# Mutating a minibinder against bacterial N-acetyltransferase GCN5

The target is bacterial N-acetyltransferase GCN5.

Target sequence: MTESSFTIRPATPADAGAIRDLTRAAYAKWIPVIGREPKPMAADYDQAVRAHPIDLLFVGGRLAALVEMIDEGEHWLIENLAVHPDFQGQGFGRRMLAHAEYRAAEANMVEMRLYTNKLFAENIRFYLAHGYGIDREEPYKGGFITHMSKVIGL

Starting binder: SEKEARALVKEARKLLEEAKELAEEGDKKELIEEIAELLEELKEIAYNRGYRRAFKVVRNALLAVLVILDDIDNGNDGDDDDSPTQ

Computed backbone of the complex, before any changes:
Amino acid sequence: MTESSFTIRPATPADAGAIRDLTRAAYAKWIPVIGREPKPMAADYDQAVRAHPIDLLFVGGRLAALVEMIDEGEHWLIENLAVHPDFQGQGFGRRMLAHAEYRAAEANMVEMRLYTNKLFAENIRFYLAHGYGIDREEPYKGGFITHMSKVIGL
Amino acid sequence: SEKEARALVKEARKLLEEAKELAEEGDKKELIEEIAELLEELKEIAYNRGYRRAFKVVRNALLAVLVILDDIDNGNDGDDDDSPTQ
Repeated sequence: MTESSFTIRPATPADAGAIRDLTRAAYAKWIPVIGREPKPMAADYDQAVRAHPIDLLFVGGRLAALVEMIDEGEHWLIENLAVHPDFQGQGFGRRMLAHAEYRAAEANMVEMRLYTNKLFAENIRFYLAHGYGIDREEPYKGGFITHMSKVIGL
Repeated sequence: SEKEARALVKEARKLLEEAKELAEEGDKKELIEEIAELLEELKEIAYNRGYRRAFKVVRNALLAVLVILDDIDNGNDGDDDDSPTQ
């Protein structure tokens, strides 16, 4: 198997438009599932890129995947993890997740946390397969948010 | 003891990695089921001894192995790394 060539770098404010475009492309499939845009599709990435680390993965100069991380003290929150539809099925989601966990471990975090809509079964299965567990479910906009976490310390 | 809790964590992580490797090889479902049984035993030990963080690690490893087994039963390739959303 030929290894895909890629690079990862931190986002800068100039990337906000590309981050928005990738996020909207990746999340569009969920609109018919929940009857509205998922929260990340409407987020302010001009503000986010200045407030939080967002790391970007490029393949051949194209933005293929990203991860947005928030340091919440004793854990990091994955606020957004997205893989462009043209690059899905190639391991980039797993790679970005591992990247975020590595960065969190380097910062001496013991836990990664995230949440996703209960109806996004594909996302929940993805995180379960990578060592996340379900902590609780929270009512949200007529449905539920599933909160998940993974112990990365010990 | 803290040493015992760390040993449980190390073993659970090792077993999960073995399950992933077996899933990639194919035709190893029974071995993966044995791994799930071992993780269940480690989970019970961690629970009974009050190792809260180790219990969480072992439980999550077990859940990951159960997802692998479900993927095998449904014909998935087990390489579903496409969570493009939150």

All structures and binding effects described here are computed, not measured.

## 1. What does L63Y do?

Computed binding goes up sharply, and this mutant becomes the parent. On binder helix 3, L63 only grazes target L128, whereas Y63 packs against target L128, G133 and I134. The larger ring probably covers surface that leucine cannot reach. Nearby, binder R59 gains packing with target G133 and a hydrogen bond to the I134 backbone, while binder R13 loses its bond to the target V151 backbone.

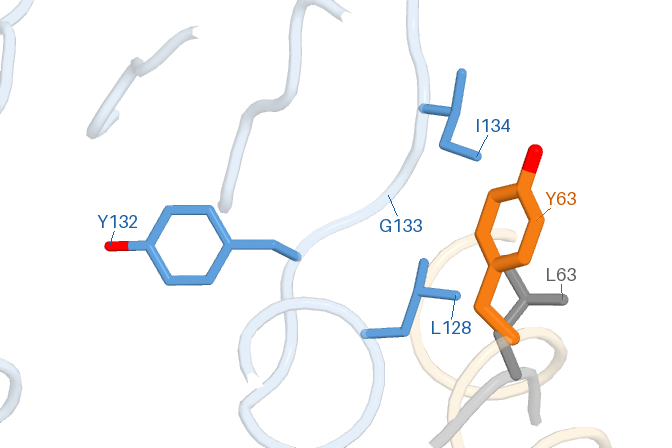
L63Y, with the old side chain gray, the new one orange, and target L128, Y132, G133 and I134 blue. In every panel, a dashed line is a polar contact in that particular model; only those that persist from model to model count as bonds in the text.

## 2. How does T85I fare?

It is predicted to be tolerated, without gain, so the parent stays. In the binder's C-terminal tail, T85 rests against target Y27. Isoleucine also reaches target A26, W30 and A82, and its backbone hydrogen-bonds to N123. The contacts do not explain why this wider reach brings no benefit.

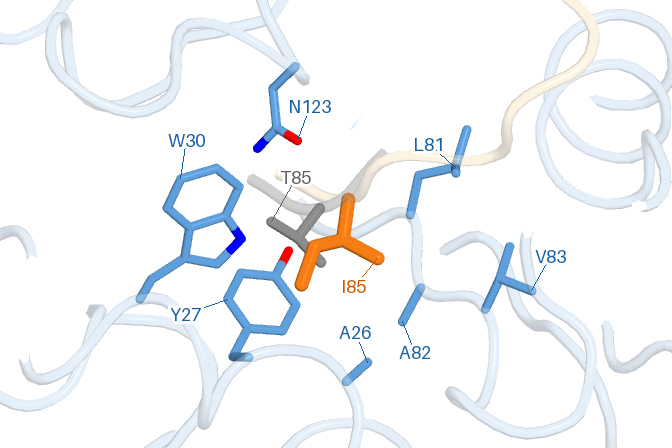
T85I among target A26, Y27, W30, A82 and N123.

## 3. What happens with S83A?

Computed binding holds steady, and the parent is kept. Binder S83 hydrogen-bonds to the backbone of target V83. Alanine lacks the hydroxyl and instead packs against target V83 and Q88, perhaps an even trade.

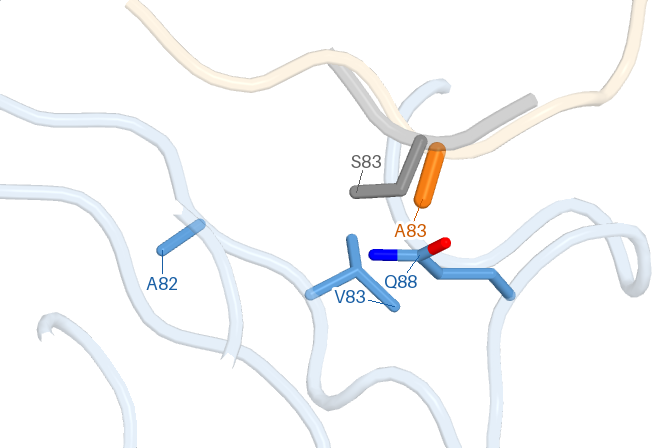
S83A beside target A82, V83 and Q88.

## 4. What is the effect of K14E?

The predicted effect is neutral, and the mutation is left behind. Neither side chain keeps a lasting target contact from this site on binder helix 1, which probably explains why reversing the charge matters so little.

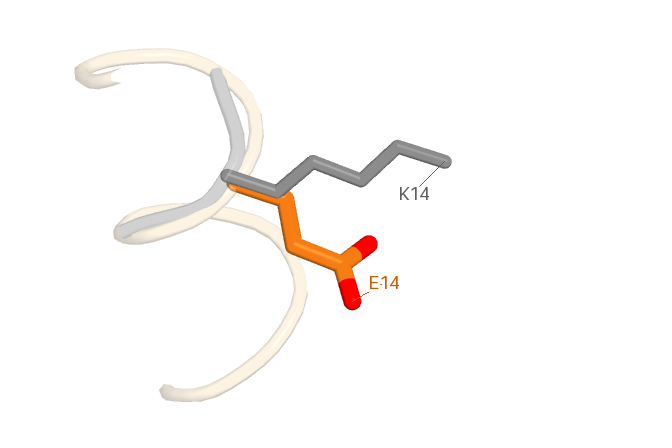
K14E, with no target residue close enough to be drawn.

## 5. How does A54E/A64E/T85I compare with the parent?

It is predicted to bind far worse and is discarded. In the parent, binder A54 has no stable target contact, A64 brushes target L128, and T85 lies against target Y27. The mutant cannot be placed reliably on the target, so its contacts are unknown. Since T85I alone is tolerated, suspicion falls on the glutamates added to helix 3, but neither is tested separately.

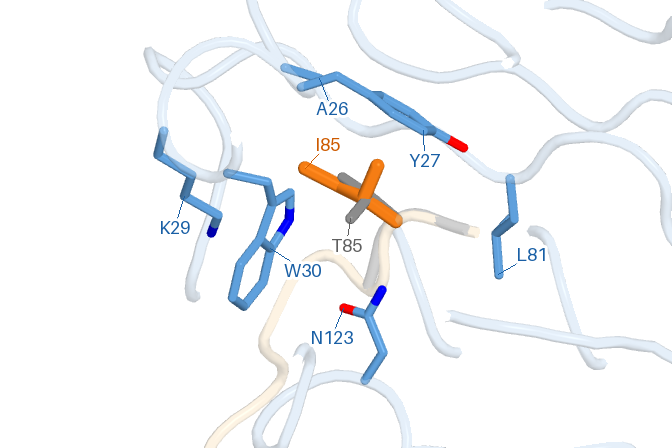
T85I near target A26, Y27, W30 and N123.

## 6. What does R59F do?

Computed binding goes down steeply, so R59 stays. This binder arginine packs against target G133, hydrogen-bonds to the I134 backbone and forms a salt bridge with D135. Phenylalanine can supply neither polar interaction, a likely reason why the mutant has no dependable modelled position on the target.

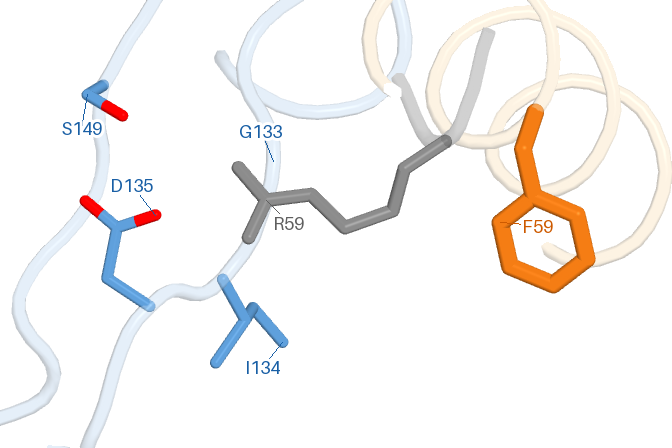
R59F with target G133, I134, D135 and S149.

## 7. What comes of A54Q/Y63L/S83A?

The predicted effect is strongly negative, with no trustworthy bound arrangement, and the parent stands. Y63L removes the binder ring that covers target L128, G133 and I134, undoing the earlier gain, and is the likeliest cause. S83A is tolerated alone, while any contribution from A54Q, at a site without steady target contact, is unresolved.

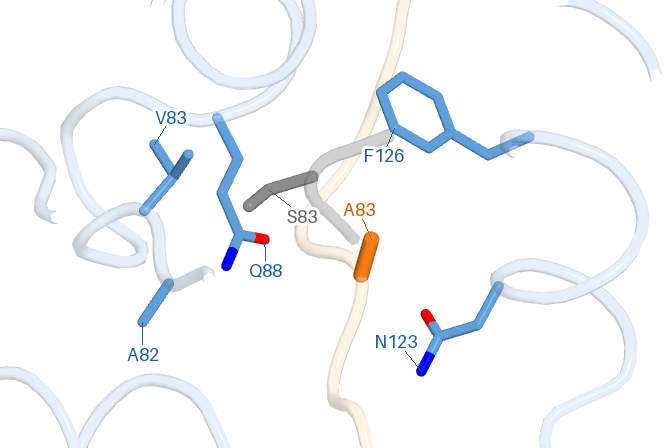
S83A, with the mutant laid onto the parent's pose, near target V83, Q88, N123 and F126.

## 8. How does R59F/S83H/P84R fare?

It is expected to hurt badly and is dropped. In the parent, binder R59 pairs with target D135, S83 bonds to the target V83 backbone, and P84 packs against target L81 and Y127. The mutant's placement is too uncertain to give new contacts. R59F is very damaging alone and could account for the result, leaving the tail mutations unjudged.

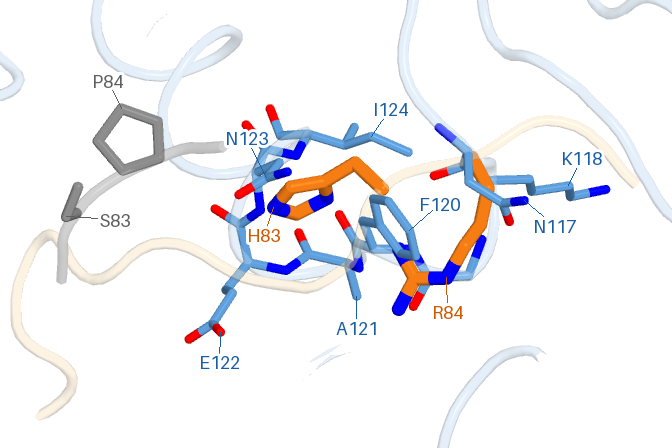
P84R and S83H, with the mutant laid onto the parent's pose, near target N117 through I124.

## 9. What happens with S83T?

Computed binding is about the same, so serine remains. Binder T83 gives up the hydrogen bond to the target V83 backbone and only skims target Q88, G89 and F126. As with alanine, that bond appears dispensable.

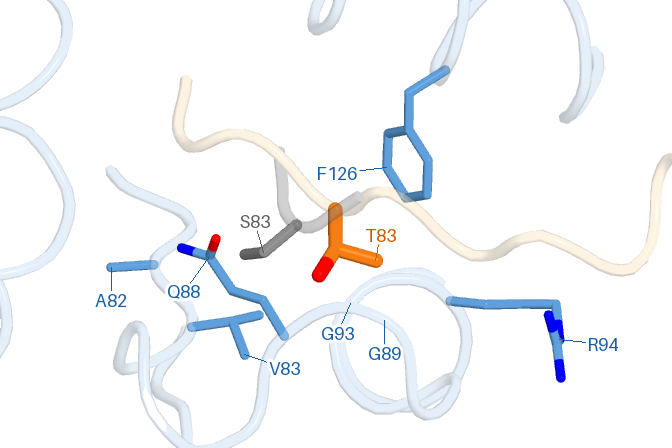
S83T among target V83, Q88, G89 and F126.

## 10. What is the effect of L31E/R53L/A64E?

The combination is predicted to be advantageous and becomes the parent, with Y63 retained. Binder position 31, on helix 2, has no lasting target contact before or after. Binder R53 packs against target V110 and L154, while L53 keeps only L154, a suitable nonpolar partner. Binder E64 rests on target A129, where alanine had grazed L128, and binder V67 loses its packing with target R125.

No single mutation can take the credit. A64E is evidently acceptable in this setting, which suggests that A54E may be the problem in mutant 5.

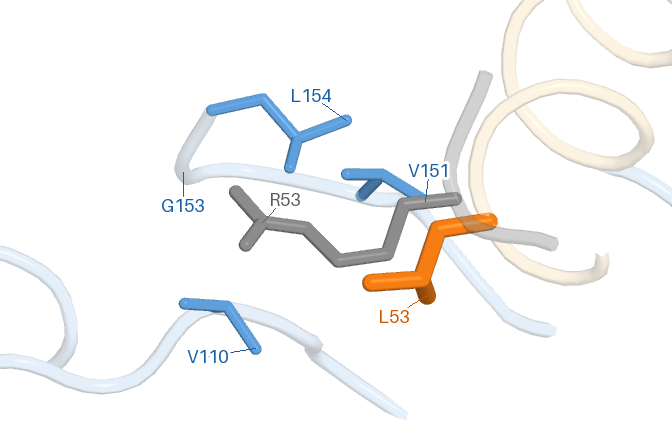
R53L beside target V110, V151, G153 and L154.

## 11. How does V57W/P84M/Q86W compare with the parent?

It is predicted to bind about equally well and is not adopted. Binder W57 keeps valine's contact with target V151 and adds L154, but binder K56 loses its packing with V151. In the tail, P84M exchanges target V83 for F126. Q86W trades hydrogen bonds with target Y27 and I78, plus packing with Y115, for packing against V83 and N123. Gains and losses may cancel.

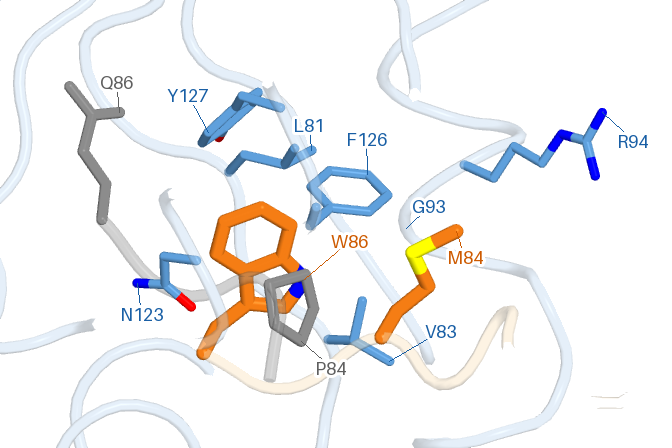
Q86W and P84M, with the parent laid onto the mutant's pose, near target V83, N123 and F126.

## 12. What does T85I do in this parent?

Again it is predicted to be tolerated, and threonine stays. Binder T85 here packs against target A26 and Y27 and hydrogen-bonds to W30 and N123. Isoleucine loses those bonds but lies against target Y27 and W30, whose aromatic surfaces may compensate.

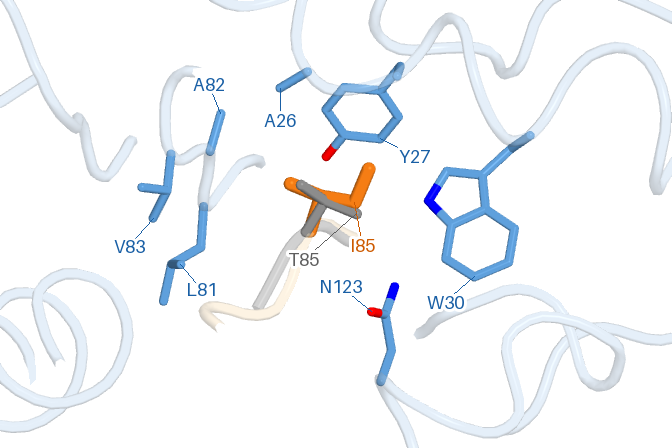
T85I with target A26, Y27, W30 and N123.

## 13. What comes of K56M/V67Y/Q86F?

Computed binding goes down a long way, no reliable complex emerges, and the parent is retained. Binder K56 forms salt bridges with target E111 and D135 and a hydrogen bond with S149, which methionine cannot reproduce. Tyrosine may crowd the spot where binder V67 meets target L128, and phenylalanine cannot make binder Q86's side-chain bond to the target I78 backbone. Losing the lysine is a plausible cause, though not an isolated one.

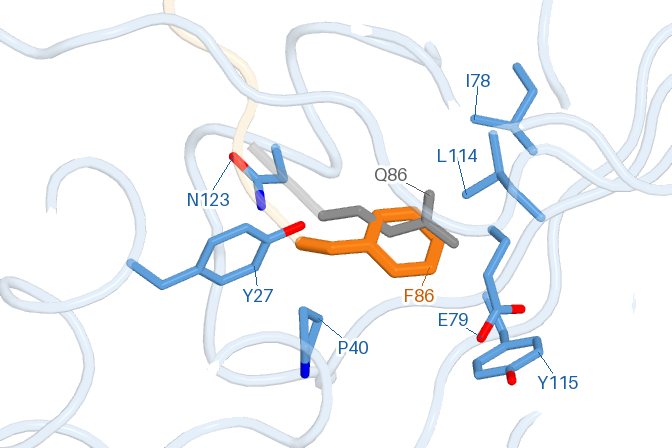
Q86F near target Y27, I78, E79 and Y115.

## 14. How does S83A fare in this parent?

The predicted effect is neutral, and the parent stays. Binder S83 now only brushes target E122, N123 and F126. Alanine settles against E122 and N123, apparently too small a change to matter.

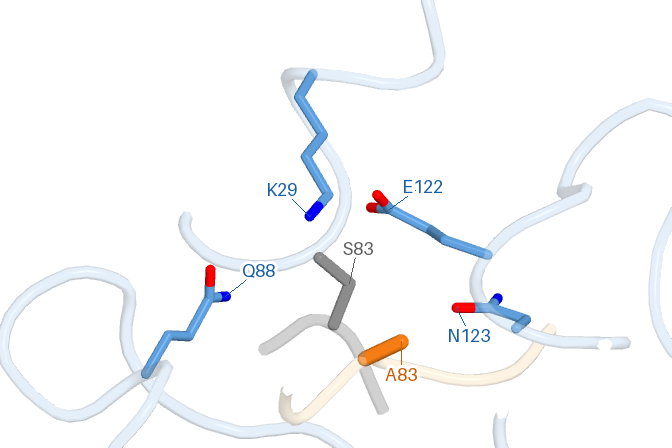
S83A beside target K29, Q88, E122 and N123.

## 15. What happens with S83D?

Computed binding is essentially unchanged, and aspartate is not carried forward. In place of serine's glancing contacts, binder D83 packs against target Q88 and hydrogen-bonds to the G89 backbone. Binder P84 gains target L81 and Y127, while binder Q86 exchanges target Y115 for N80. The tail seems to have several similarly favorable arrangements.

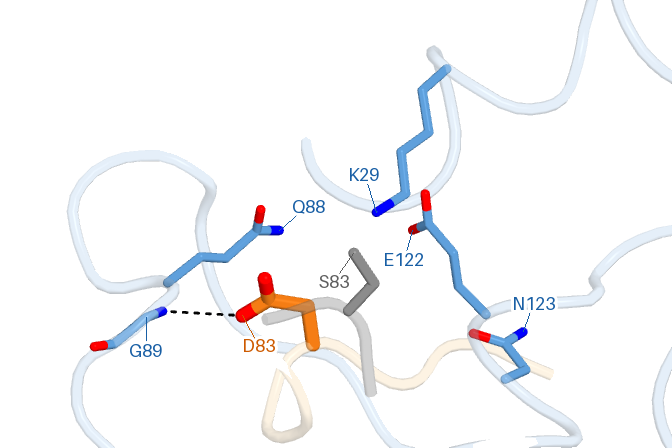
S83D among target Q88, G89, E122 and N123.

## 16. What is the effect of V57M/D79Q/T85I?

It is predicted to be very damaging and is set aside. Binder M57 keeps target V151 and adds L154, and binder position 79 has no steady target contact either way. Binder I85 loses threonine's hydrogen bonds and its packing with target A26 and Y27, resting only on N123. Yet T85I alone is tolerated, as is a larger residue at 57 in mutant 11, so the contacts do not clearly explain the drop.

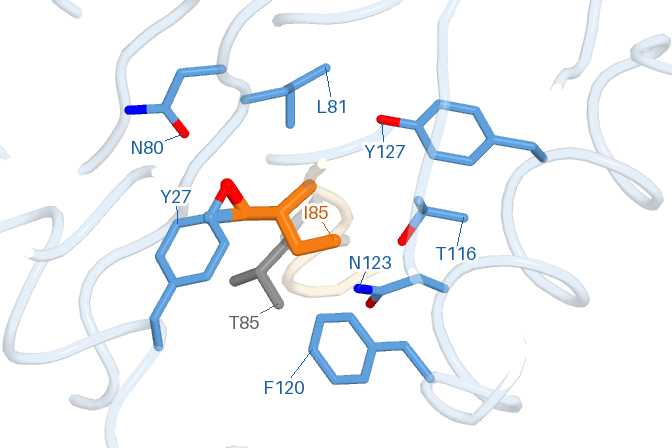
T85I near target Y27, L81, F120 and N123.

## 17. What does E37D do?

It is expected neither to help nor to hurt, and the parent stands. The mutation shortens a side chain on binder helix 2 while preserving its charge, and neither version holds a contact with the target.

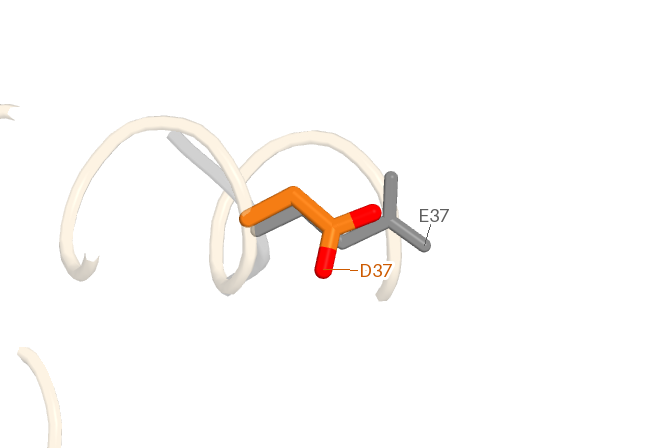
E37D, with no target residue near enough to show.

## 18. How does R59K/N60L/D81Q fare?

It is predicted to bind much worse, has no credible placement on the target, and is not kept. Binder N60 hydrogen-bonds to the backbones of target G131, G133 and S149, which a leucine side chain cannot do. Lysine preserves binder R59's charge but may not reach both target I134 and D135. Binder D81 only grazes target F126. The helix 3 mutations are therefore the likelier causes, though their effects cannot be separated.

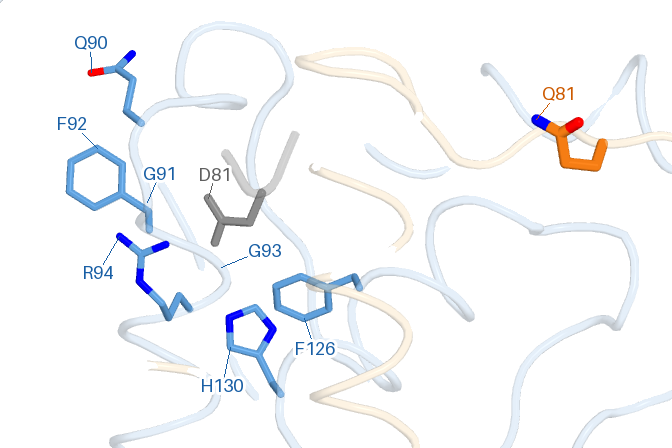
D81Q, with the mutant laid onto the parent's pose, near target G91, R94, F126 and H130.

## What does this target want from a binder?

The best design is mutant 10, which carries L31E/R53L/L63Y/A64E and is predicted to bind far better than the starting binder, with a confidently modelled interface.

Final sequence: SEKEARALVKEARKLLEEAKELAEEGDKKEEIEEIAELLEELKEIAYNRGYRLAFKVVRNALYEVLVILDDIDNGNDGDDDDSPTQ

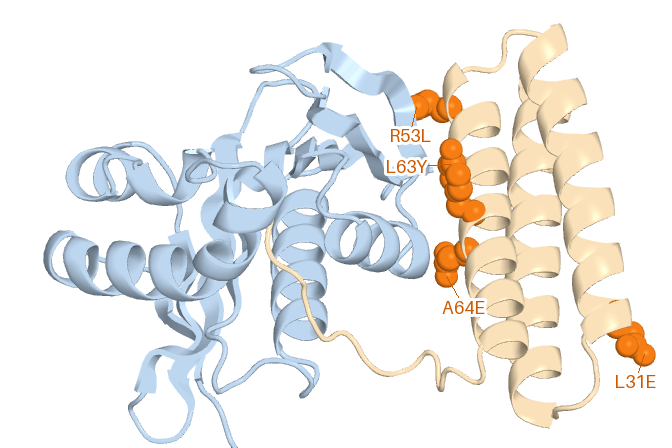
The final complex, with the target pale blue, the binder pale orange, and the L31E/R53L/L63Y/A64E side chains as orange spheres.

The predictions favor an interface carried by binder helix 3. The clearest evidence supports tyrosine at 63, lying across target L128, G133 and I134, and arginine at 59, engaging the target I134 backbone and D135. They also appear to favor a positive K56 facing target E111 and D135 and a hydrogen-bonding N60 facing the target backbone, although these are only changed in combinations.

Binder L53, V57 and V67 provide nonpolar packing against target L154, V151 and L128, respectively. Acidic binder D70 and D71 pair with target R125, but their importance is untested. L31E, R53L and A64E are favored only as a set.

The predictions argue against replacing the polar residues at binder 56, 59 and 60 with hydrophobic ones, or returning Y63 to leucine. Enlarging binder A54 also deserves caution, since both mutants that do so fare badly, albeit alongside other mutations. The binder's tail accepts varied side chains at 83 to 86, but no mutant altered there improves computed binding, even when it adds contacts.